# Side-chain preferences at a nanobody interface with a PqqD family protein

The target is a PqqD family protein from a Clostridiales bacterium, and the sequence studied may be a single domain of it. The binding site combines an exposed strand and its adjoining loops with a neighbouring helical surface. The binder is a 117-residue nanobody. All structures, and every gain, loss or neutral effect described here, are computed rather than measured.

Target sequence: MKIKKGFVLRKVGGENIVVPVGEMSKSFHGMIKLNETGGFLWNFFLKEQSEEEAVAALLGEYEVSREEAERDVERFAEILRSNAFAE

Starting nanobody: QVQLQESGGGLVQPGGSLRLSCAASGFTSSIYLMRWYRQAPGEEREFVAFILIGGLMENYADSVKGRFTISRDNGKNTLYLQMNSLKPEDTAVYFCVAKARGRPDSWGQGTQVTVSS

The two are predicted to dock like this:
């Protein structure tokens, strides 16, 4: 799973904001806000990665349970696929 | 098997605020995404905002960004839409939608928002 090119993640006032740029700005309209975990996962999936690798990365970076990390990754991956953010 | 009930609509003057609520009941454990849509008379439904369960991601249409905030109660299956700086163009029926794994989307009946002086 890998996020499509054409998005830029910026930290603005402590919030993670994703906006479309270039060609993507013509087909995608709107603003995406990510919490800290969501921003971490967004950056992680800028390269081709598996969901298992994302769970491991969360467990290594944050104090969260495996169950919590698995739920977050599952939900994040589903939205990426359903909204066509991923390649 | 998920039932959604919107509330909080009404008549408000331009520049005013409203807070919409959507209570989810029934088989809610597999809901992973909740959304607001709106439909003005004679128009197609328009996406307003979504929130991913767990709070990882929120998404807002350009027409409402900076004015509307989607949120969810951590301990309840209640979705909110805080609408500020309302404009006549925001006049519509607002629908709550829940997306659950392996099930068709669930839609509420809608709540009317009218912005007029």
């Amino acid at each position: 799973m890998k996020i499509k090119k054409g998005f830029v993640l910026r930290k603005v006032g402590g919030e993670n904001i994703v906006v479309p740029v270039g060609e993507m700005s013509k087909s995608f309209h709107g603003m995406i806000k990510l919490n800290e975990t969501g921003g971490f996962l967004w950056n992680f999936f800028l390269k081709e990665q598996s969901e298992e690798e994302a769970v491991a990365a969360l467990l290594g970076e944050y104090e969260v349970s495996r169950e919590e990390a698995e739920r977050d990754v599952e939900r994040f991956a589903e939205i990426l696929r359903s909204n066509a953010f991923a390649e | 098997q998920v039932q959604l009930q919107e509330s909080g609509g009404g008549l408000v003057q331009p520049g005013g605020s409203l807070r919409l609520s959507c209570a989810a009941s029934g088989f809610t454990s597999s809901i992973y995404l909740m959304r607001w849509y709106r439909q003005a008379p004679g128009e197609e439904r328009e996406f307003v905002a979504f929130i991913l369960i767990g709070g990882l991601m929120e998404n807002y249409a350009d027409s409402v960004k900076g004015r509307f905030t989607i949120s969810r109660d951590n301990g309840k299956n209640t979705l909110y839409l805080q609408m500020n700086s309302l404009k006549p163009e925001d006049t519509a029926v607002y629908f709550c939608v829940a997306k659950a794994r392996g099930r068709p989307d669930s839609w509420g009946q809608g709540t009317q928002v009218t912005v007029s002086s």

Residues are numbered sequentially along each chain, without an antibody numbering scheme. Every replacement is made in the binder, and each mutant is built on and compared with the best design so far, called the working design.

## CDR2 and the helical surface

In the Y32H, G55L mutant, the binder's predicted hold on the target is much weaker. Originally, binder Tyr32 in CDR1 rests against target Glu78, and the backbone of Gly55 in CDR2 hydrogen-bonds to target Asn35. The mutant has no dependable placement, so its contacts cannot be read. Histidine offers less surface than tyrosine, and leucine may crowd the loop, but either could be responsible.

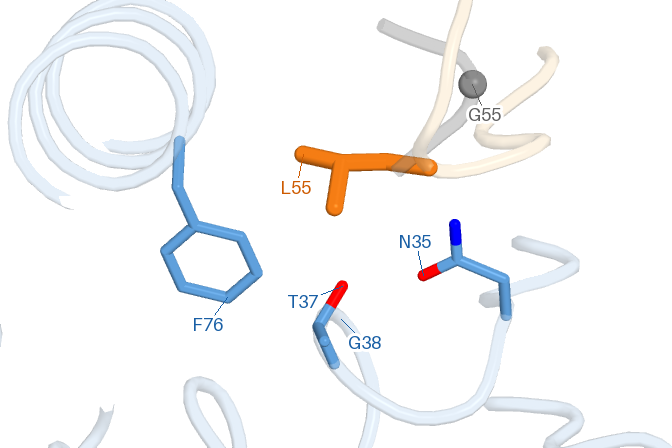
G55L beside target Asn35, Thr37, Gly38 and Phe76, with the old side chain gray, the new one orange and target residues blue. Here and below, any dashes link polar atoms that lie close in one sampled model; the text follows the consensus of the predictions, so the two can differ.

Together, F50L and M57F render the modelled binder far less sticky toward the target. Binder Phe50 lies against target Ile79, while Met57 reaches among target Ile32, Leu34, Trp42, Phe76 and Ile79, a hydrophobic pocket between strand and helices. Both replacements remain nonpolar, yet the complex becomes uncertain. A rigid ring may fit poorly where flexible methionine can bend.

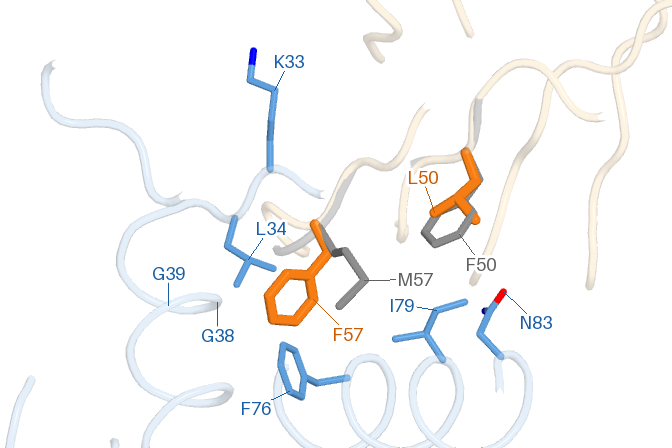
M57F and F50L, overlaid on the earlier pose, near target Leu34, Phe76, Ile79 and Asn83.

Provided F50V and M57E are present, the binder's hold is expected to loosen sharply. No reliable arrangement emerges. Valine probably falls short of target Ile79, and glutamate would bring a charge into the pocket that binder Met57 fills, where shedding its water is costly.

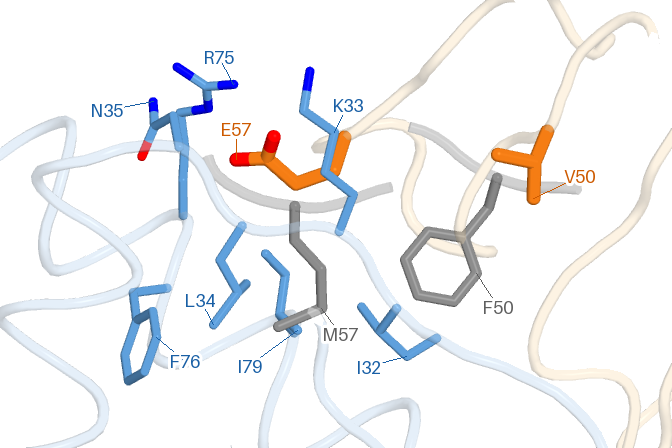
M57E and F50V with target Ile32, Leu34, Phe76 and Ile79.

In the L56V, M57Y mutant, the computed grip is much weaker. Binder Leu56 normally shares a backbone hydrogen bond with target Asn35 and nestles against target Thr37, Gly38, Asp72 and Phe76. Valine is shorter and branches close to the backbone, while tyrosine adds bulk and a hydroxyl at position 57. Disturbing these adjacent contacts may explain why the binder finds no settled position.

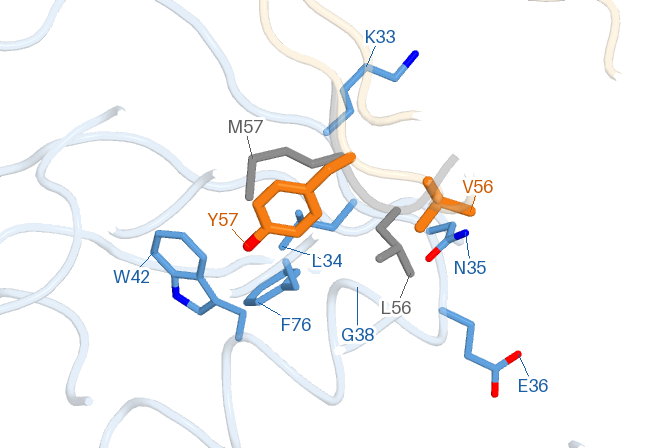
M57Y and L56V, overlaid on the earlier pose, near target Leu34, Asn35, Trp42 and Phe76.

The pair Y32L and L56F makes the binder far less adhesive in the prediction, leaving its placement in doubt. Leucine removes the ring that meets target Glu78. Phenylalanine may be too broad for the space binder Leu56 occupies beside target Gly38, although the two effects cannot be separated.

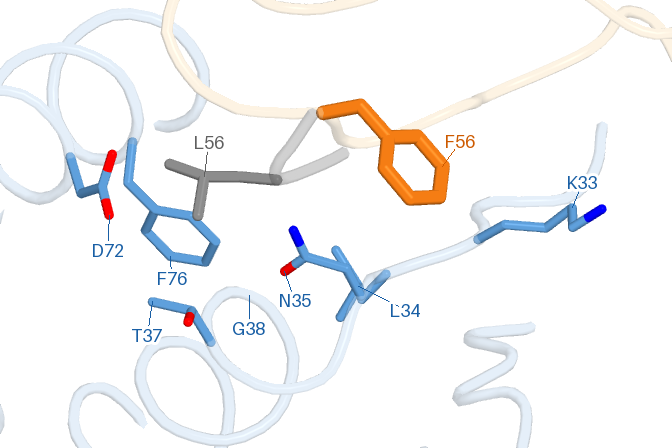
L56F, overlaid on the earlier pose, with target Thr37, Gly38, Asp72 and Phe76.

With L56V and M57K present, the predicted hold slackens greatly. Lysine resembles methionine in length and flexibility, but its charged tip would face the target's nonpolar pocket. The docking is again unreliable, and because L56V recurs, the loss cannot be assigned to charge alone.

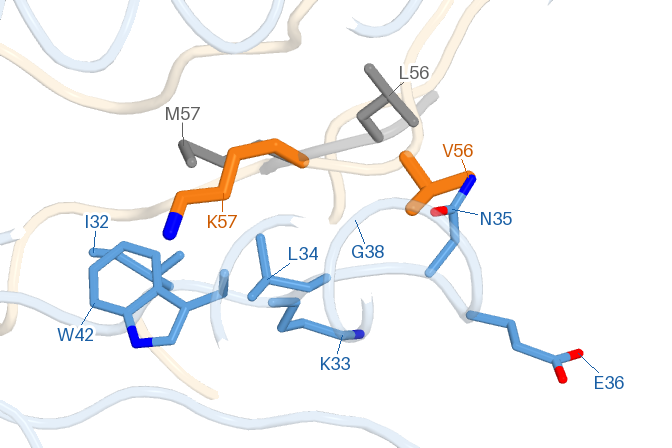
M57K and L56V, overlaid on the earlier pose, near target Ile32, Leu34, Gly38 and Trp42.

In the L52Y, E58S mutant, the modelled association is much weaker, with no well-defined complex. Binder Leu52 sits against target Arg75 and Ile79, where tyrosine may be too large. Binder Glu58 pairs with target Lys33 through the backbone. Serine could in principle keep that bond, though it favours an extended strand only modestly.

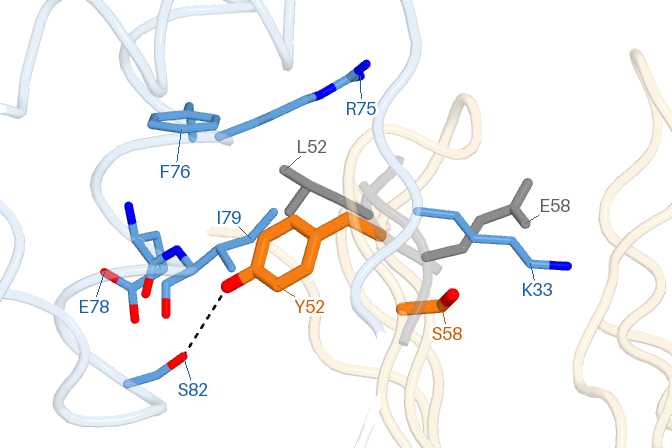
L52Y and E58S with target Lys33, Arg75, Phe76 and Ile79.

## The CDR2 turn and the strand edge

Combined, L33F and G54R leave the binder about as sticky as before in the prediction. Binder Phe33 in CDR1 keeps the contact that leucine makes with target Ile79. Binder Gly54 only grazes target Asn35 and Arg75, whereas Arg54 forms a salt bridge with target Asp72 and a hydrogen bond from its own backbone to Asn35. Binder Tyr32 also reaches target Glu74. The added contacts bring no net benefit, perhaps because exposed charges already interact well with water. The starting sequence remains the working design.

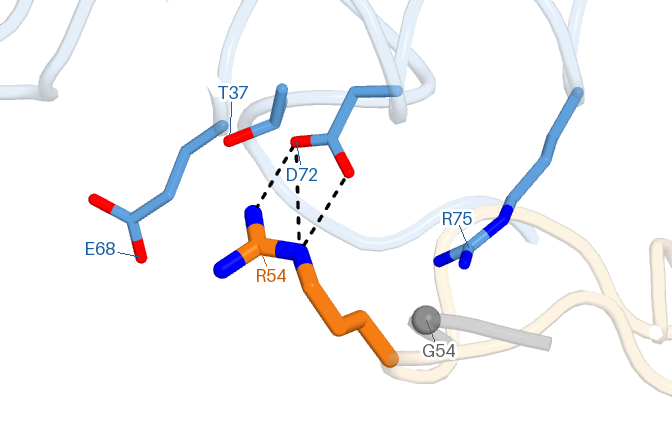
G54R with target Thr37, Glu68, Asp72 and Arg75.

Once G55N and N59H are present, the binder's hold is predicted to tighten. Binder Asn55 retains the backbone hydrogen bond to target Asn35. At CDR2 position 59, asparagine touches target Ile32 and hydrogen-bonds to the backbone of target Met31. Histidine instead bonds to the backbone of target His29 and spreads across target Phe28, Gly30, Met31 and Ile32. This broader coverage plausibly explains the gain, though Asn55 may contribute. Both replacements enter the working design.

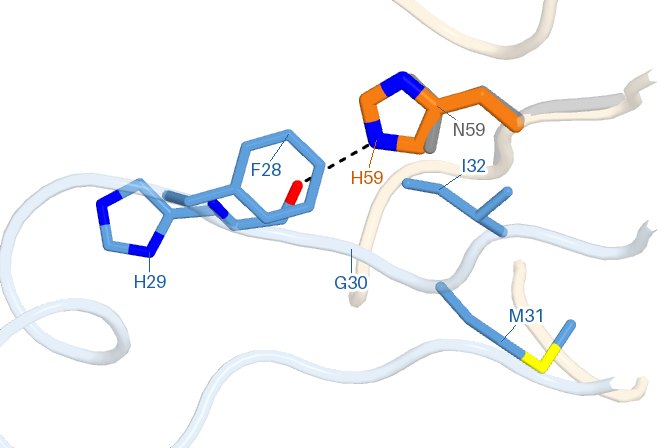
N59H with target Phe28, His29, Gly30, Met31 and Ile32.

In the F50I, N55Y mutant, the computed hold is far weaker and the binding geometry unresolved. Isoleucine removes the aromatic face that meets target Ile79. Tyrosine may disturb the turn that bonds to target Asn35: glycine and asparagine readily adopt backbone angles that most residues, including leucine and tyrosine, find unfavourable.

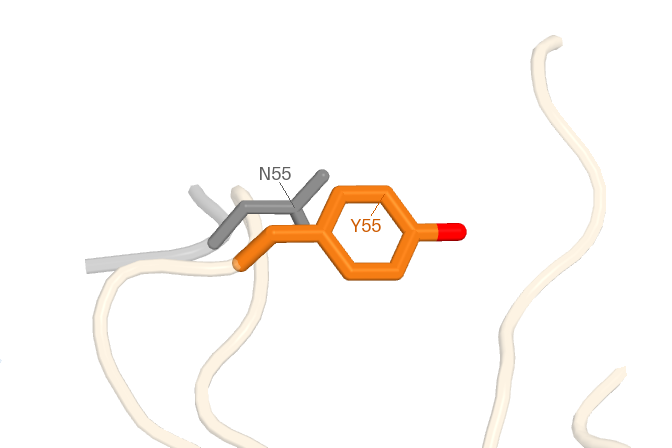
N55Y, with no target residue close enough to be drawn.

Introducing G54H and E58D renders the modelled binder much less sticky, without a credible docked structure. Aspartate preserves the charge of binder Glu58 but is a poorer strand former, which could weaken backbone pairing with target Lys33. Histidine may also fit the turn badly, although the Arg54 mutant shows that glycine is not essential there.

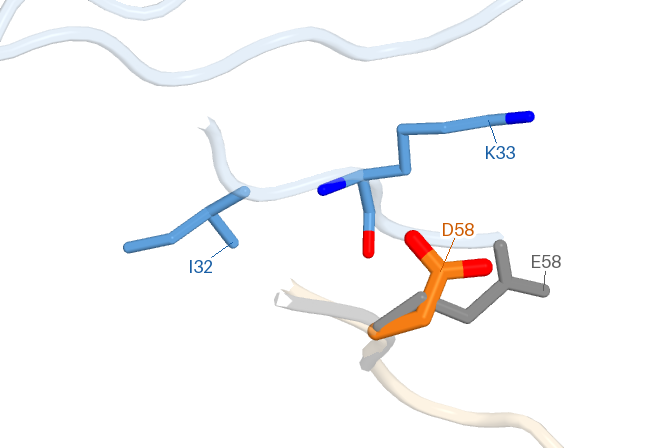
E58D, overlaid on the earlier pose, beside target Ile32 and Lys33.

Given G54Y and L56Q, the hold is expected to loosen greatly, and no placement can be trusted. Glutamine puts a polar amide where binder Leu56 meets target Phe76. Tyrosine places a ring at position 54, near target Asn35 and Arg75, that may be harder to accommodate than flexible arginine.

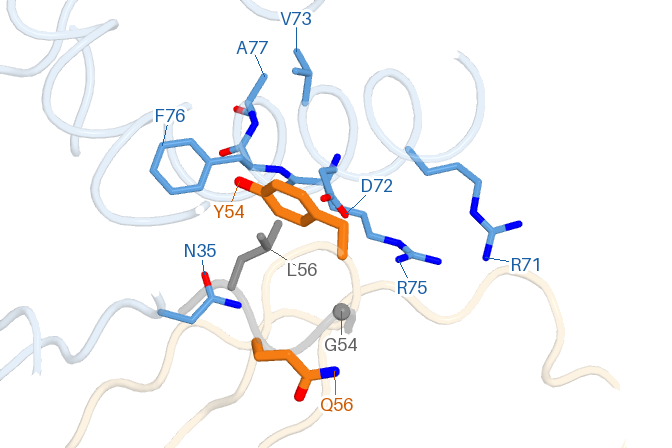
L56Q and G54Y, overlaid on the earlier pose, near target Asn35, Asp72, Arg75 and Phe76.

## The hydrophobic centre and its flanks

In the L56R, R101K mutant, predicted binding is much weaker. Binder Arg101 in CDR3 forms a salt bridge with target Glu74, and lysine keeps the charge with less reach. Arginine at position 56 might seem suited to nearby target Asp72, but it gives up leucine's compact fit against Phe76. The mutant's orientation is too uncertain to support either salt bridge.

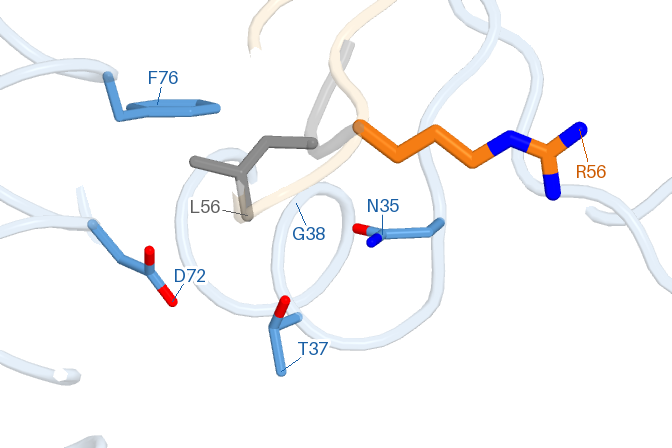
L56R with target Asn35, Thr37, Gly38, Asp72 and Phe76.

Jointly, L56Y and M57D make the binder far less sticky by computation, and a defined complex is lost. Tyrosine probably overfills the space beside target Gly38, while aspartate is both short and charged for the pocket lined by target Leu34 and Ile79.

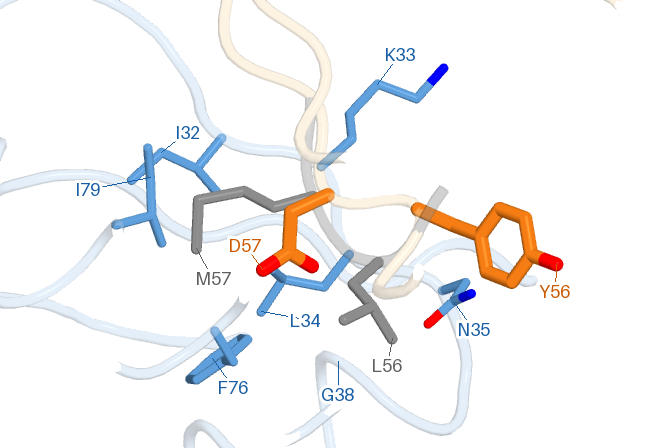
M57D and L56Y, overlaid on the earlier pose, near target Leu34, Gly38, Phe76 and Ile79.

Provided M57I and H59N are present, the modelled grip loosens sharply. Restoring asparagine would give up histidine's coverage of target Phe28, but the starting design docks with Asn59, and this mutant does not dock convincingly. Suspicion therefore falls on isoleucine, whose branched shape may not follow methionine's path into the pocket.

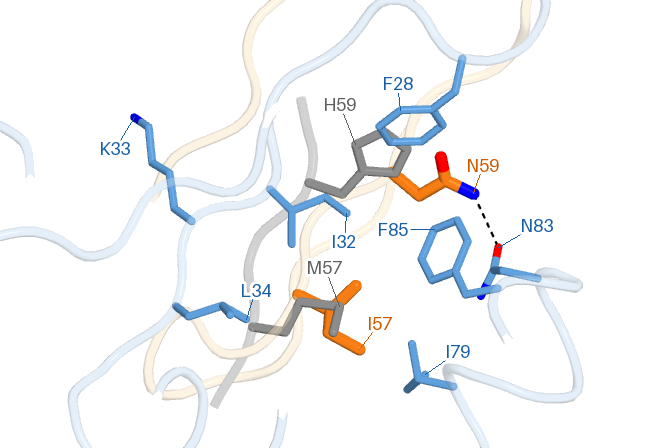
M57I and H59N with target Phe28, Ile32, Leu34 and Ile79.

In the L52M, E58V mutant, the predicted hold is far weaker and the pose indeterminate. In the working design, binder Leu52 touches target Arg75, Phe76 and Ile79, and Glu58 still pairs with target Lys33. Methionine is nonpolar and valine suits strands, so these contacts do not readily explain the loss.

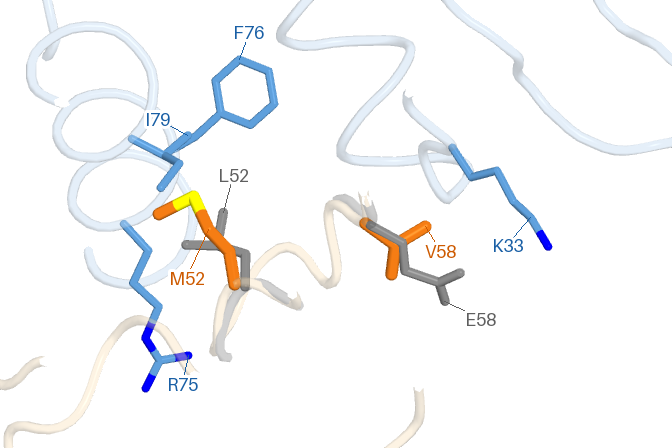
L52M and E58V, overlaid on the earlier pose, with target Lys33, Arg75, Phe76 and Ile79.

Together, S30G and H59V render the binder far stickier in the prediction. Binder position 30, in CDR1, makes no persistent target contact as either serine or glycine. Binder Val59 gives up histidine's hydrogen bond and touches only target Phe28 and Ile32. Elsewhere, binder Asp62 gains a backbone-to-backbone bond with target His29, Phe50 reaches target Asn83, and Met57 loses contact with target Trp42. A compact, strand-favouring valine may let the chains settle together more closely, though an indirect effect of S30G cannot be excluded. Both replacements are retained.

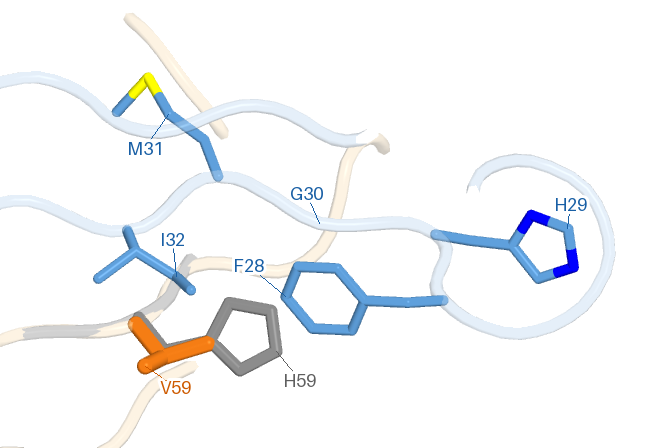
H59V with target Phe28, His29, Gly30, Met31 and Ile32.

## The assembled interface

The best design overall carries S30G, G55N and H59V, the last amounting to N59V relative to the starting sequence. It is predicted to bind far better than the starting nanobody, and its interface is modelled with confidence.

Final nanobody: QVQLQESGGGLVQPGGSLRLSCAASGFTSGIYLMRWYRQAPGEEREFVAFILIGNLMEVYADSVKGRFTISRDNGKNTLYLQMNSLKPEDTAVYFCVAKARGRPDSWGQGTQVTVSS

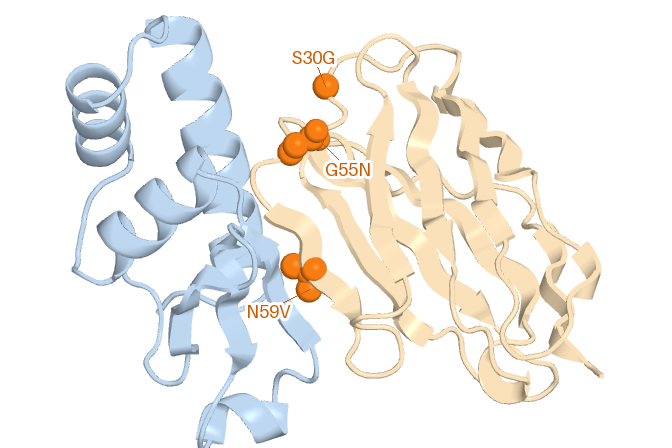
The whole final complex, with the target pale blue, the binder pale orange and side chains that differ from the start as orange spheres.

## What the target asks of a binder

The predictions favour a binder that pairs with the target's strand edge while filling the adjacent hydrophobic surface. Binder residues 56, 58, 60 and 62 make backbone hydrogen bonds with target Asn35, Lys33, Met31 and His29, respectively. At the centre, the preferred side chains are leucine at 56, against target Gly38 and Phe76, and flexible methionine at 57, among target Ile32, Leu34, Phe76 and Ile79. Binder Phe50 and Leu52 help cover Ile79, while Tyr32 and Arg101 meet target Glu78 and Glu74.

At binder position 59, the predictions favour a compact nonpolar residue facing target Phe28 and Ile32. Glycine or asparagine suits position 55, and glutamate is best kept at 58. Phe33 and Arg54 are tolerated together, without a predicted gain.

The changes to avoid are charged, polar, aromatic or beta-branched replacements at binder positions 56 and 57, smaller side chains at 50, and bulky hydrophobic ones at 55. Because every mutant carries two replacements, these preferences are inferred from combinations, and they are best supported at positions 56 and 57, where chemically varied alternatives all accompany large predicted losses.